The binding site on ribosome maturation factor RimP from Bacteroidota poses a mixed chemical problem. Its strands expose tyrosines and histidines among glutamates, and the surrounding loops carry both acids and arginines. A binder must cover the rings without burying unpaired polar groups.

Target sequence: MNSKKEIVSLIHDEFGKEEFLVSKANYNLIEVESDLWEFTIYFETKDSLSRVSELEEAISEPNPHFEATALLDKSSLNLNEGAVIEQVESWDENREENLSNVYYFEHASLENLKVEILKSDTEFIEALISGRTLINGSNGNKPDATVKTTPITFKKDKNLERSVM

Starting nanobody sequence: QVQLVESGGGMVQPGGSLRLSCAASGFTVRSHYMSWVRRAPGKGPEWVSSITKRFGHELYADSVKGRFTISRDNAKNTLYLQMNSLKPEDTALYYCAKITERRDGAKVDWGQGTQVTVSS

Folding the sequences together gives this model.
Amino acid sequence: MNSKKEIVSLIHDEFGKEEFLVSKANYNLIEVESDLWEFTIYFETKDSLSRVSELEEAISEPNPHFEATALLDKSSLNLNEGAVIEQVESWDENREENLSNVYYFEHASLENLKVEILKSDTEFIEALISGRTLINGSNGNKPDATVKTTPITFKKDKNLERSVM
Amino acid sequence: QVQLVESGGGMVQPGGSLRLSCAASGFTVRSHYMSWVRRAPGKGPEWVSSITKRFGHELYADSVKGRFTISRDNAKNTLYLQMNSLKPEDTALYYCAKITERRDGAKVDWGQGTQVTVSS
């Protein structure tokens, strides 16, 4: 009955696996300078299918959401079926910000971003998302969890005026 | 110097409406992840709503979904929370928060809060 659920997994190095249902997913592609594009994906979750008790907080049990950006030029600008978009380092020195973040109990960078495009159309893409992030932090600032998804359909964001700086 | 100043709180009867404002200085609201958090009497902080920096996607706690709307006005550098169909359980001190994702972790800047009281 629900054979095509969209799921994001947080696979902790130490504490097992958490799974969440994706409830909304969008992308945008904006040219921000001559020959420089921002390809940004966003997805959020509504429900958990599983959680680990080691991450409970006094405030609440949040559902994670994700905003990830890869910087592309003419040679790398390819959103067609079979394209693989990568952004190894989230930190961008010129902007003094992380390009990609996981918003869970805390905000942490999403490193080694990989977007594998499975289907592409003028209004949406279907893609697999993966990367590494820091969730627990007990072992310093090194990533301690893997983000990995099933195929997710990302709708093109039509609210460009709200997303432009 | 980052400053967040909340306003717009007050007393209202159940079913009423209020609009909270968070006037920001020292940074551009549009360029940051912004949140509303509330603290009810005798309770810990409760996340209410957020707006993402690039897409401006709006996120809501289940308890307020459909009744509250987060928004921003870039010209006034101000974050808003429109609260409709207010209930007694919405009574709380409401805080605006700015979150910055830095190389060494996230930094959170808070306002001082504005009181919302819903009584019948």

All structures here were modelled, and all binding effects were predicted from them rather than measured. Residues are numbered sequentially along each chain, not by an antibody scheme, and every mutation is in the binder.

## Mutant 1: H57F

Introducing H57F greatly increased predicted affinity, and this mutant became the running best. In CDR2, His57 had rested against target Lys24, Asn26 and Tyr42 and hydrogen-bonded to Asn26. Phenylalanine gave up the bond, kept all three neighbours and also reached target Arg162. A larger, less polar ring probably suited this shelf of tyrosine and long side chains, and cost less to remove from water.

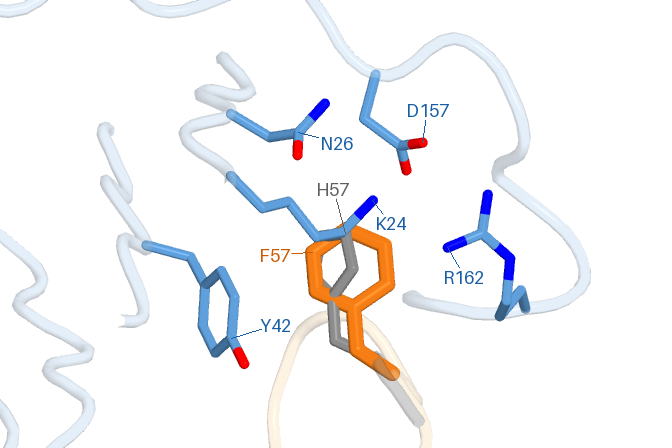
H57F beside target Lys24, Asn26, Tyr42 and Arg162, with the old side chain gray, the new one orange and target residues blue. Only one of the repeated predictions is pictured each time, with dashes for its possible hydrogen bonds; a bond that most other predictions lack is treated as absent in the text.

## Mutant 2: R30Y

The R30Y mutant had a predicted affinity similar to that of the running best, and was not kept. In CDR1, Arg30 had touched target Val164, whereas tyrosine lay against Glu161 and Arg162 of the same terminal loop. One modest contact seems to have replaced another.

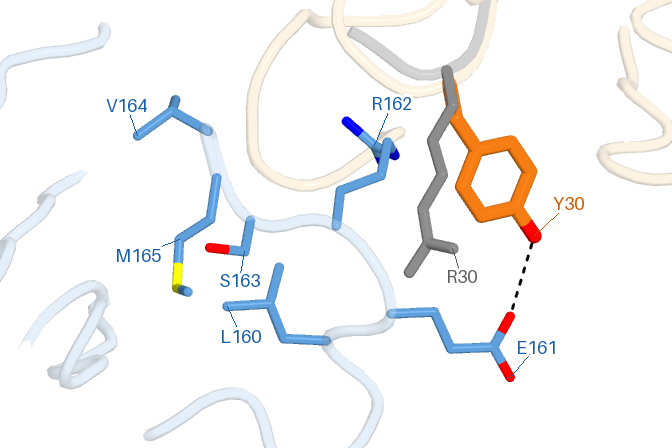
R30Y beside target Glu161, Arg162 and Val164.

## Mutant 3: Y33F+E101V+R103N

Y33F+E101V+R103N was expected to lower affinity sharply. Binder Tyr33 had hydrogen-bonded to target His65. In CDR3, Glu101 had bonded to target Tyr103 and His107, and Arg103 had paired with target Glu89. The mutations removed the hydroxyl and both charges behind those interactions. The mutant could not be placed reliably on the target, and no single loss could be blamed.

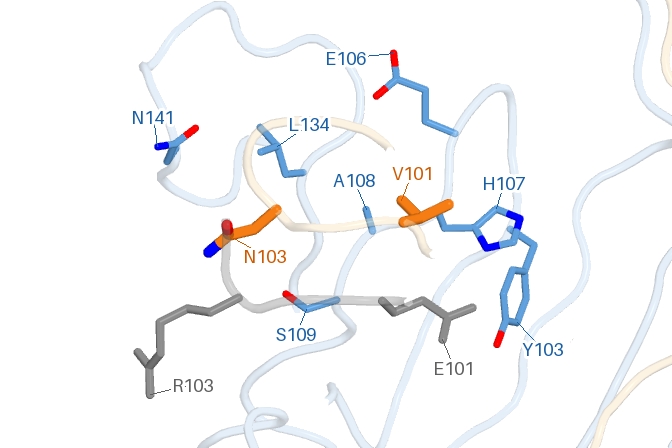
E101V and R103N, laid onto the earlier design's pose, near target Tyr103, His107 and Ser109.

## Mutant 4: R54K+I99S+R103D

R54K+I99S+R103D greatly weakened predicted binding. In CDR2, Arg54 had formed a salt bridge with target Glu38; in CDR3, Ile99 had leaned on target His107 and Arg103 on target Trp91. The new geometry was uncertain. Lysine preserved its site's charge, but serine offered less surface, and aspartate may have repelled target Glu89, the former partner of Arg103.

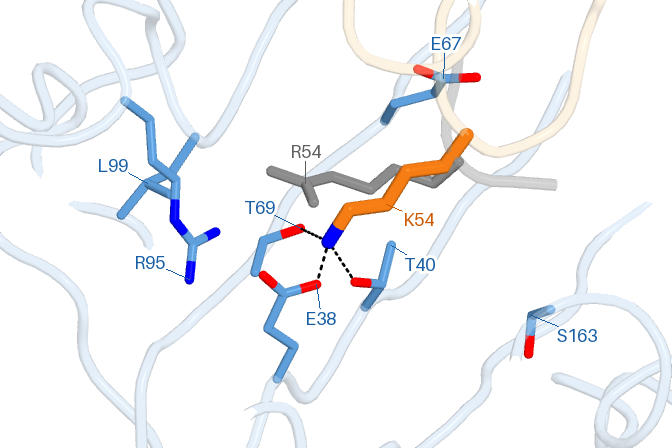
R54K among target Glu38, Thr40, Glu67 and Arg95.

## Mutant 5: T52N

Under T52N, predicted affinity went down. In CDR2, Thr52 had sat against target Tyr42, while asparagine hydrogen-bonded to target Glu67 instead. Binder Tyr33 also lost its packing against target His65. The new bond, even with an added salt bridge from binder Arg103 to target Glu93, apparently did not repay the loss of threonine's compact fit.

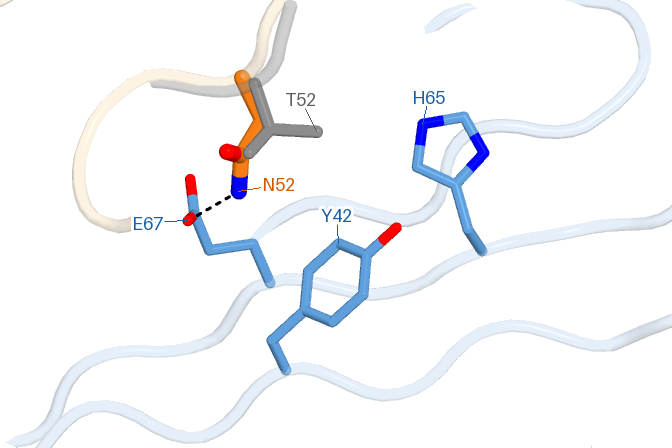
T52N beside target Tyr42, His65 and Glu67.

## Mutant 6: S31G+Y33D+R54N

In the presence of S31G+Y33D+R54N, modelled binding appeared greatly diminished, and no dependable arrangement emerged. Binder Ser31 had only grazed the target, but Tyr33 had covered target His65, Tyr103 and His107. Removing that ring, together with the positive charge facing target Glu38, plausibly undermined both CDR1 and CDR2.

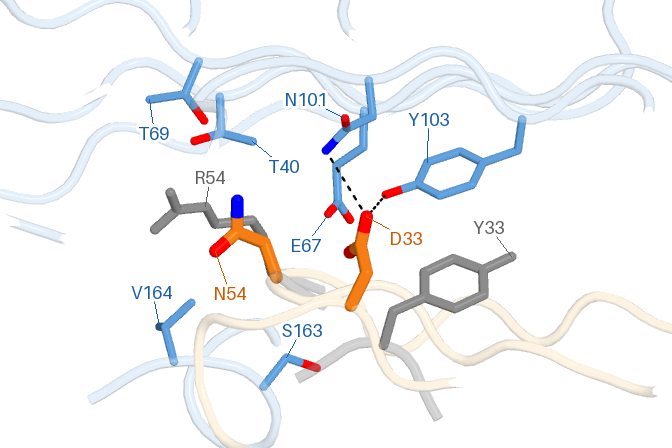
R54N and Y33D near target Thr40, Glu67 and Tyr103.

## Mutant 7: R30K+K53H+R103L

Introducing R30K+K53H+R103L decreased predicted affinity by a wide margin. Binder Lys53, in CDR2, had paired with target Glu97 and bonded to the backbone of target Asn98. Histidine is shorter and mostly neutral, and leucine could not replace the bridge from binder Arg103 to target Glu89. These seem likelier causes than the conservative R30K, though the model was too uncertain to show new contacts.

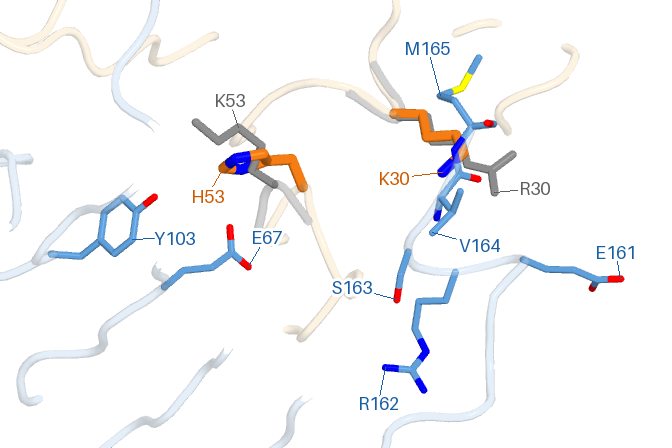
R30K and K53H, laid onto the earlier design's pose, near target Glu67, Tyr103 and Val164.

## Mutant 8: R30T+R54H+F55K

For R30T+R54H+F55K, predicted affinity was far lower than for the running best. In CDR2, Phe55 had nestled among target Tyr27, Asn28, Thr40, Tyr42 and Asp157. Lysine replaced that broad ring with a flexible, charged chain, while the other mutations removed the arginines touching target Val164 and Glu38. Without a credible docked structure, their shares remained unresolved.

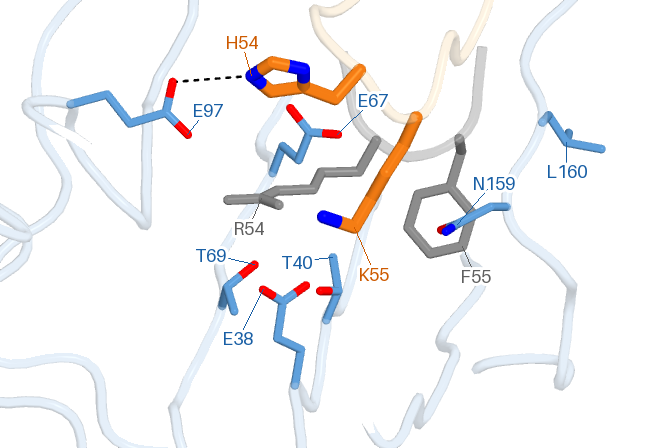
F55K and R54H near target Glu38, Thr40 and Glu67.

## Mutant 9: R54K+E101D+D104G

R54K+E101D+D104G was expected to raise affinity, and all three mutations were carried forward. In CDR3, Asp104 had made no lasting contact, whereas Gly104 hydrogen-bonded through its backbone to target Ser109. The shorter binder Asp101 let go of target Tyr103 and His107 and lay against target Glu97 and Asn98. Binder Lys54 lost arginine's bonds to target Glu38 and Thr69 but stayed on target Glu67, which gained bonds from binder Thr52 and Lys53.

Glycine's flexibility may have let CDR3 settle closer, although no mutant isolated it. Evidently R54K, also present in mutant 4, could be tolerated in different company.

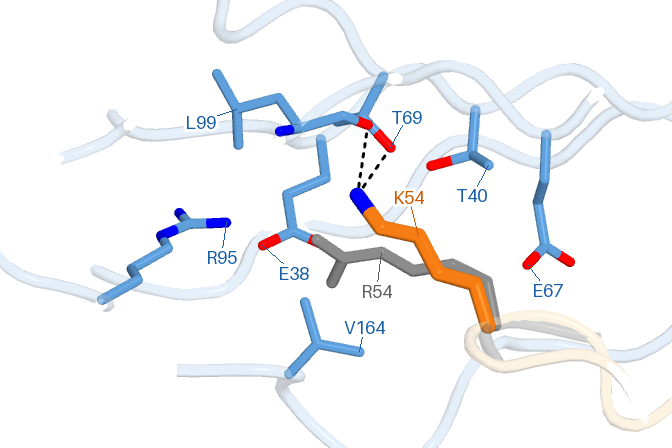
R54K beside target Glu38, Thr40, Glu67 and Thr69.

## Mutant 10: S31D+F57H+R103K

S31D+F57H+R103K weakened predicted binding. Binder Asp31 gained a hydrogen bond to target Ser163, and His57 bonded to target Lys24 and Asn26 but lost phenylalanine's contact with target Asp157. Binder Lys103 kept the bridge to target Glu89 and dropped the one to Glu93. Read alongside mutant 1, this suggested that ring packing at binder position 57 mattered more than extra hydrogen bonds.

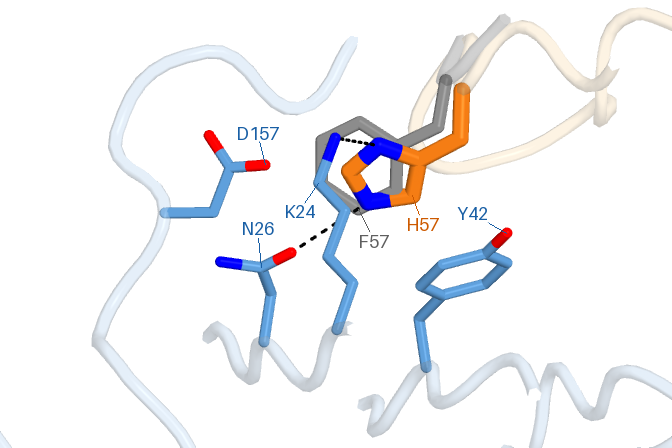
F57H among target Lys24, Asn26, Tyr42 and Asp157.

## Mutant 11: A106V

Under A106V, computed affinity fell. In CDR3, Ala106 had both touched target His107 and shared a backbone hydrogen bond with it. Valine kept the touch but lost the bond, perhaps because its branched side chain held the two backbones apart.

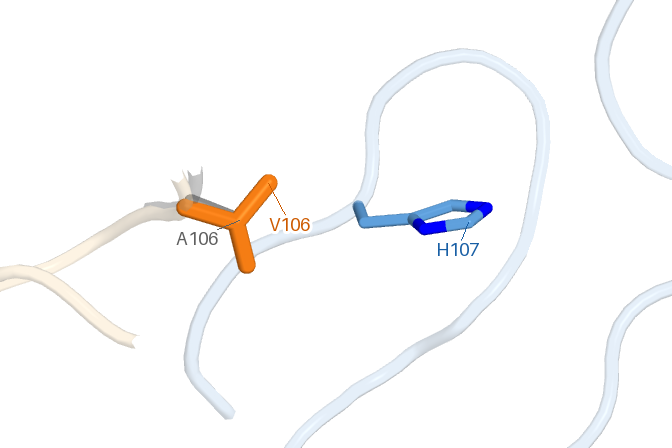
A106V beside target His107.

## Mutant 12: F55H+R102S+G105V

With F55H+R102S+G105V present, modelled binding appeared much diminished, and the binder shifted on the target. His55 hydrogen-bonded to target Thr40 but lost most of phenylalanine's neighbours, including target Tyr27, Tyr42 and Asp157. The backbone bonds from binder residues 53 to 55 to target Glu67 disappeared. In CDR3, Ser102 preserved a backbone bond to target Asn98, while Val105 lost the one glycine had made. Either the polar ring or valine's bulk could have driven the shift.

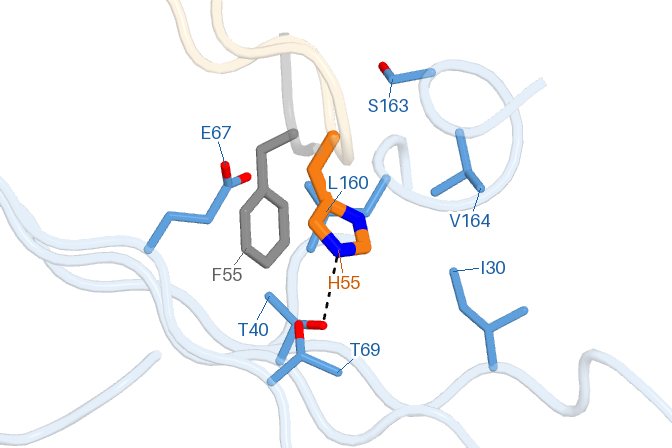
F55H near target Thr40, Glu67 and Thr69.

## Mutant 13: R30D+F55N+R103W

Introducing R30D+F55N+R103W sharply decreased predicted affinity and left the binder's placement in doubt. Binder Arg30 had been only marginally engaged. Asparagine probably could not fill the space that Phe55 had occupied beside target Tyr42, and tryptophan lacked the charge to pair with target Glu89 and Glu93. Every replacement of Phe55 fared badly, though always alongside other mutations.

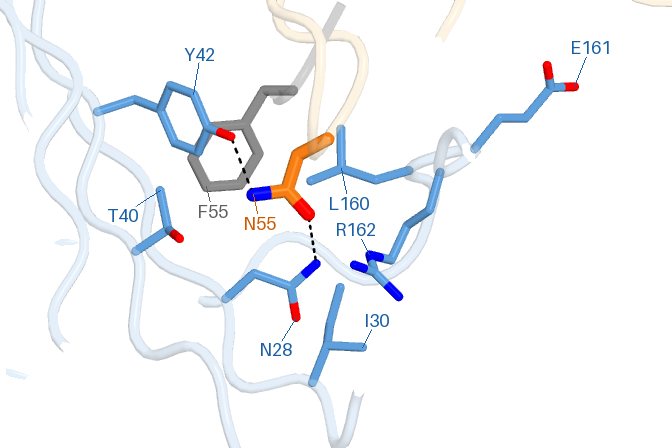
F55N near target Asn28, Thr40 and Tyr42.

## Mutant 14: K53R

The K53R mutant had lower predicted affinity than the running best. Arginine kept the salt bridge to target Glu97 but lost lysine's hydrogen bonds to target Glu67 and Asn98. Contacts in CDR3 also rearranged, and binder Gly104 lost its bond to the backbone of target Ser109. In this setting, the bulkier cation seemed to disturb the surrounding network.

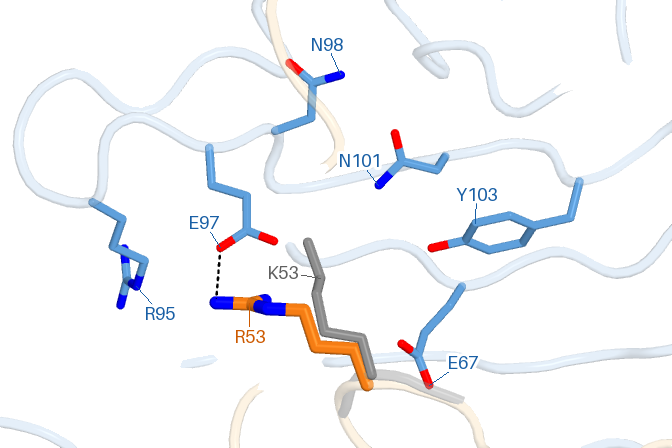
K53R beside target Glu67, Glu97 and Asn98.

## Mutant 15: K53R+I99D+R103K

K53R+I99D+R103K was expected to raise affinity, and it became the running best. This time binder Arg53 retained lysine's bonds to target Glu67, Glu97 and Asn98. Binder Asp99 stayed against target His107, as isoleucine had, and added a hydrogen bond to it. Binder Lys103 gave up arginine's salt bridges but remained on target Trp91, and binder Asp101 no longer held its charge close to target Glu97.

Since K53R alone had been unfavourable, the gain apparently depended on its companions. Aspartate is a natural partner for histidine, making I99D a plausible contributor, but it was never tried alone.

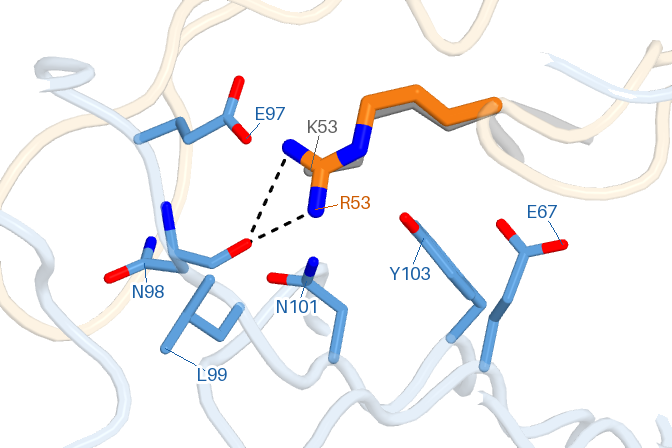
K53R among target Glu67, Glu97, Asn98 and Tyr103.

## Mutant 16: R53K+F57H+G104D

R53K+F57H+G104D weakened predicted binding. Binder Lys53 made the same contacts as arginine. His57 gained a bond to target Asn26 but lost target Asp157 and Arg162. Binder Asp104 abandoned target Ser109, and neighbouring Gly105 lost its bond to target Asn98. The reversions at 57 and 104 therefore looked the likelier costs.

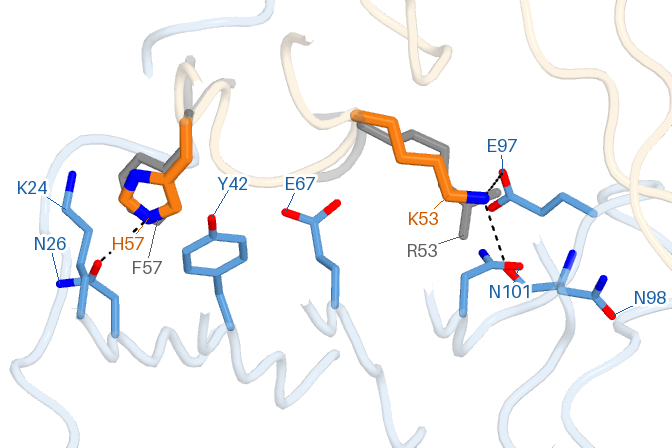
F57H and R53K near target Lys24, Asn26, Tyr42 and Glu97.

## Mutant 17: R53Y+D101L+K103Y

Under R53Y+D101L+K103Y, predicted affinity dropped steeply. Binder Arg53 and Asp101 had both gripped target Glu97 and Asn98, while Lys103 had lain on target Trp91. Uncharged replacements probably suited this polar loop poorly, but no trustworthy structure was obtained to confirm it.

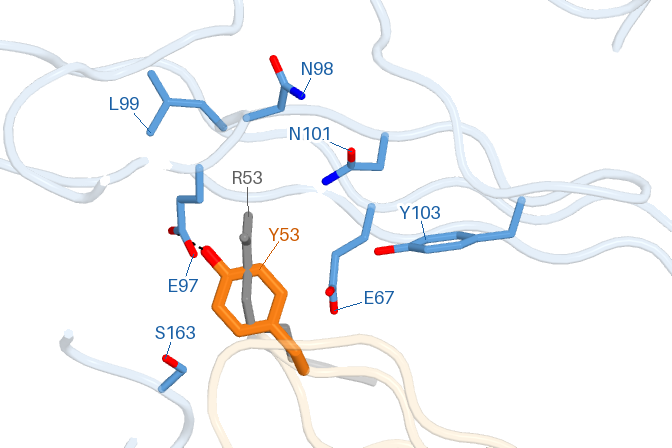
R53Y near target Glu67, Glu97 and Asn98.

## The overall best and what the site favours

Mutant 15 was the overall best, carrying K53R+R54K+H57F+I99D+E101D+R103K+D104G. It was predicted to bind far better than the starting nanobody, and its interface was modelled with confidence.

Final sequence: QVQLVESGGGMVQPGGSLRLSCAASGFTVRSHYMSWVRRAPGKGPEWVSSITRKFGFELYADSVKGRFTISRDNAKNTLYLQMNSLKPEDTALYYCAKDTDRKGGAKVDWGQGTQVTVSS

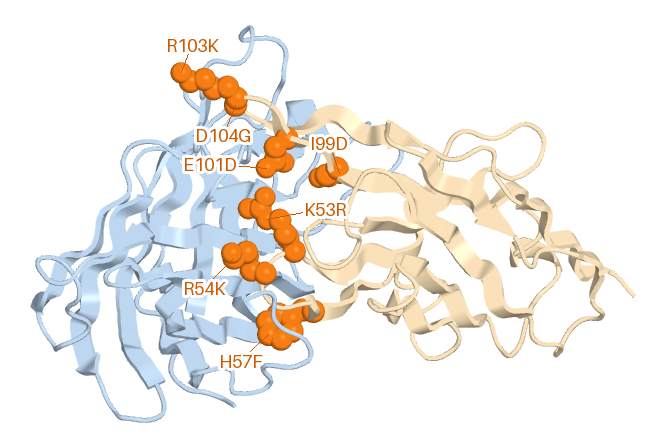
The final complex, with the target pale blue, the binder pale orange and side chains that differ from the start as orange spheres.

The predictions favoured phenylalanines at binder positions 55 and 57, both against target Tyr42, with the cleanest evidence at 57. Around them, they favoured compact Thr52 and positive side chains at 53 and 54, which paired with target Glu97 and Glu38 in the final model while the CDR2 backbone bonded to target Glu67. The choice between lysine and arginine depended on context. Binder Tyr33 against target His65 also seemed worth keeping, whereas position 30 tolerated a very different side chain.

In CDR3, the predictions favoured combinations with aspartates at 99 and 101, facing target His107 and Asn98, and small residues at 104 to 106, whose backbones bonded to target Ser109, Asn98 and His107. Every mutant lacking a positive charge at binder position 103 fared badly, though none isolated it and its salt bridges appeared dispensable. The predictions argued against polar replacements for the phenylalanines, added bulk at 104 to 106, and side-chain hydrogen bonds bought at the expense of packing.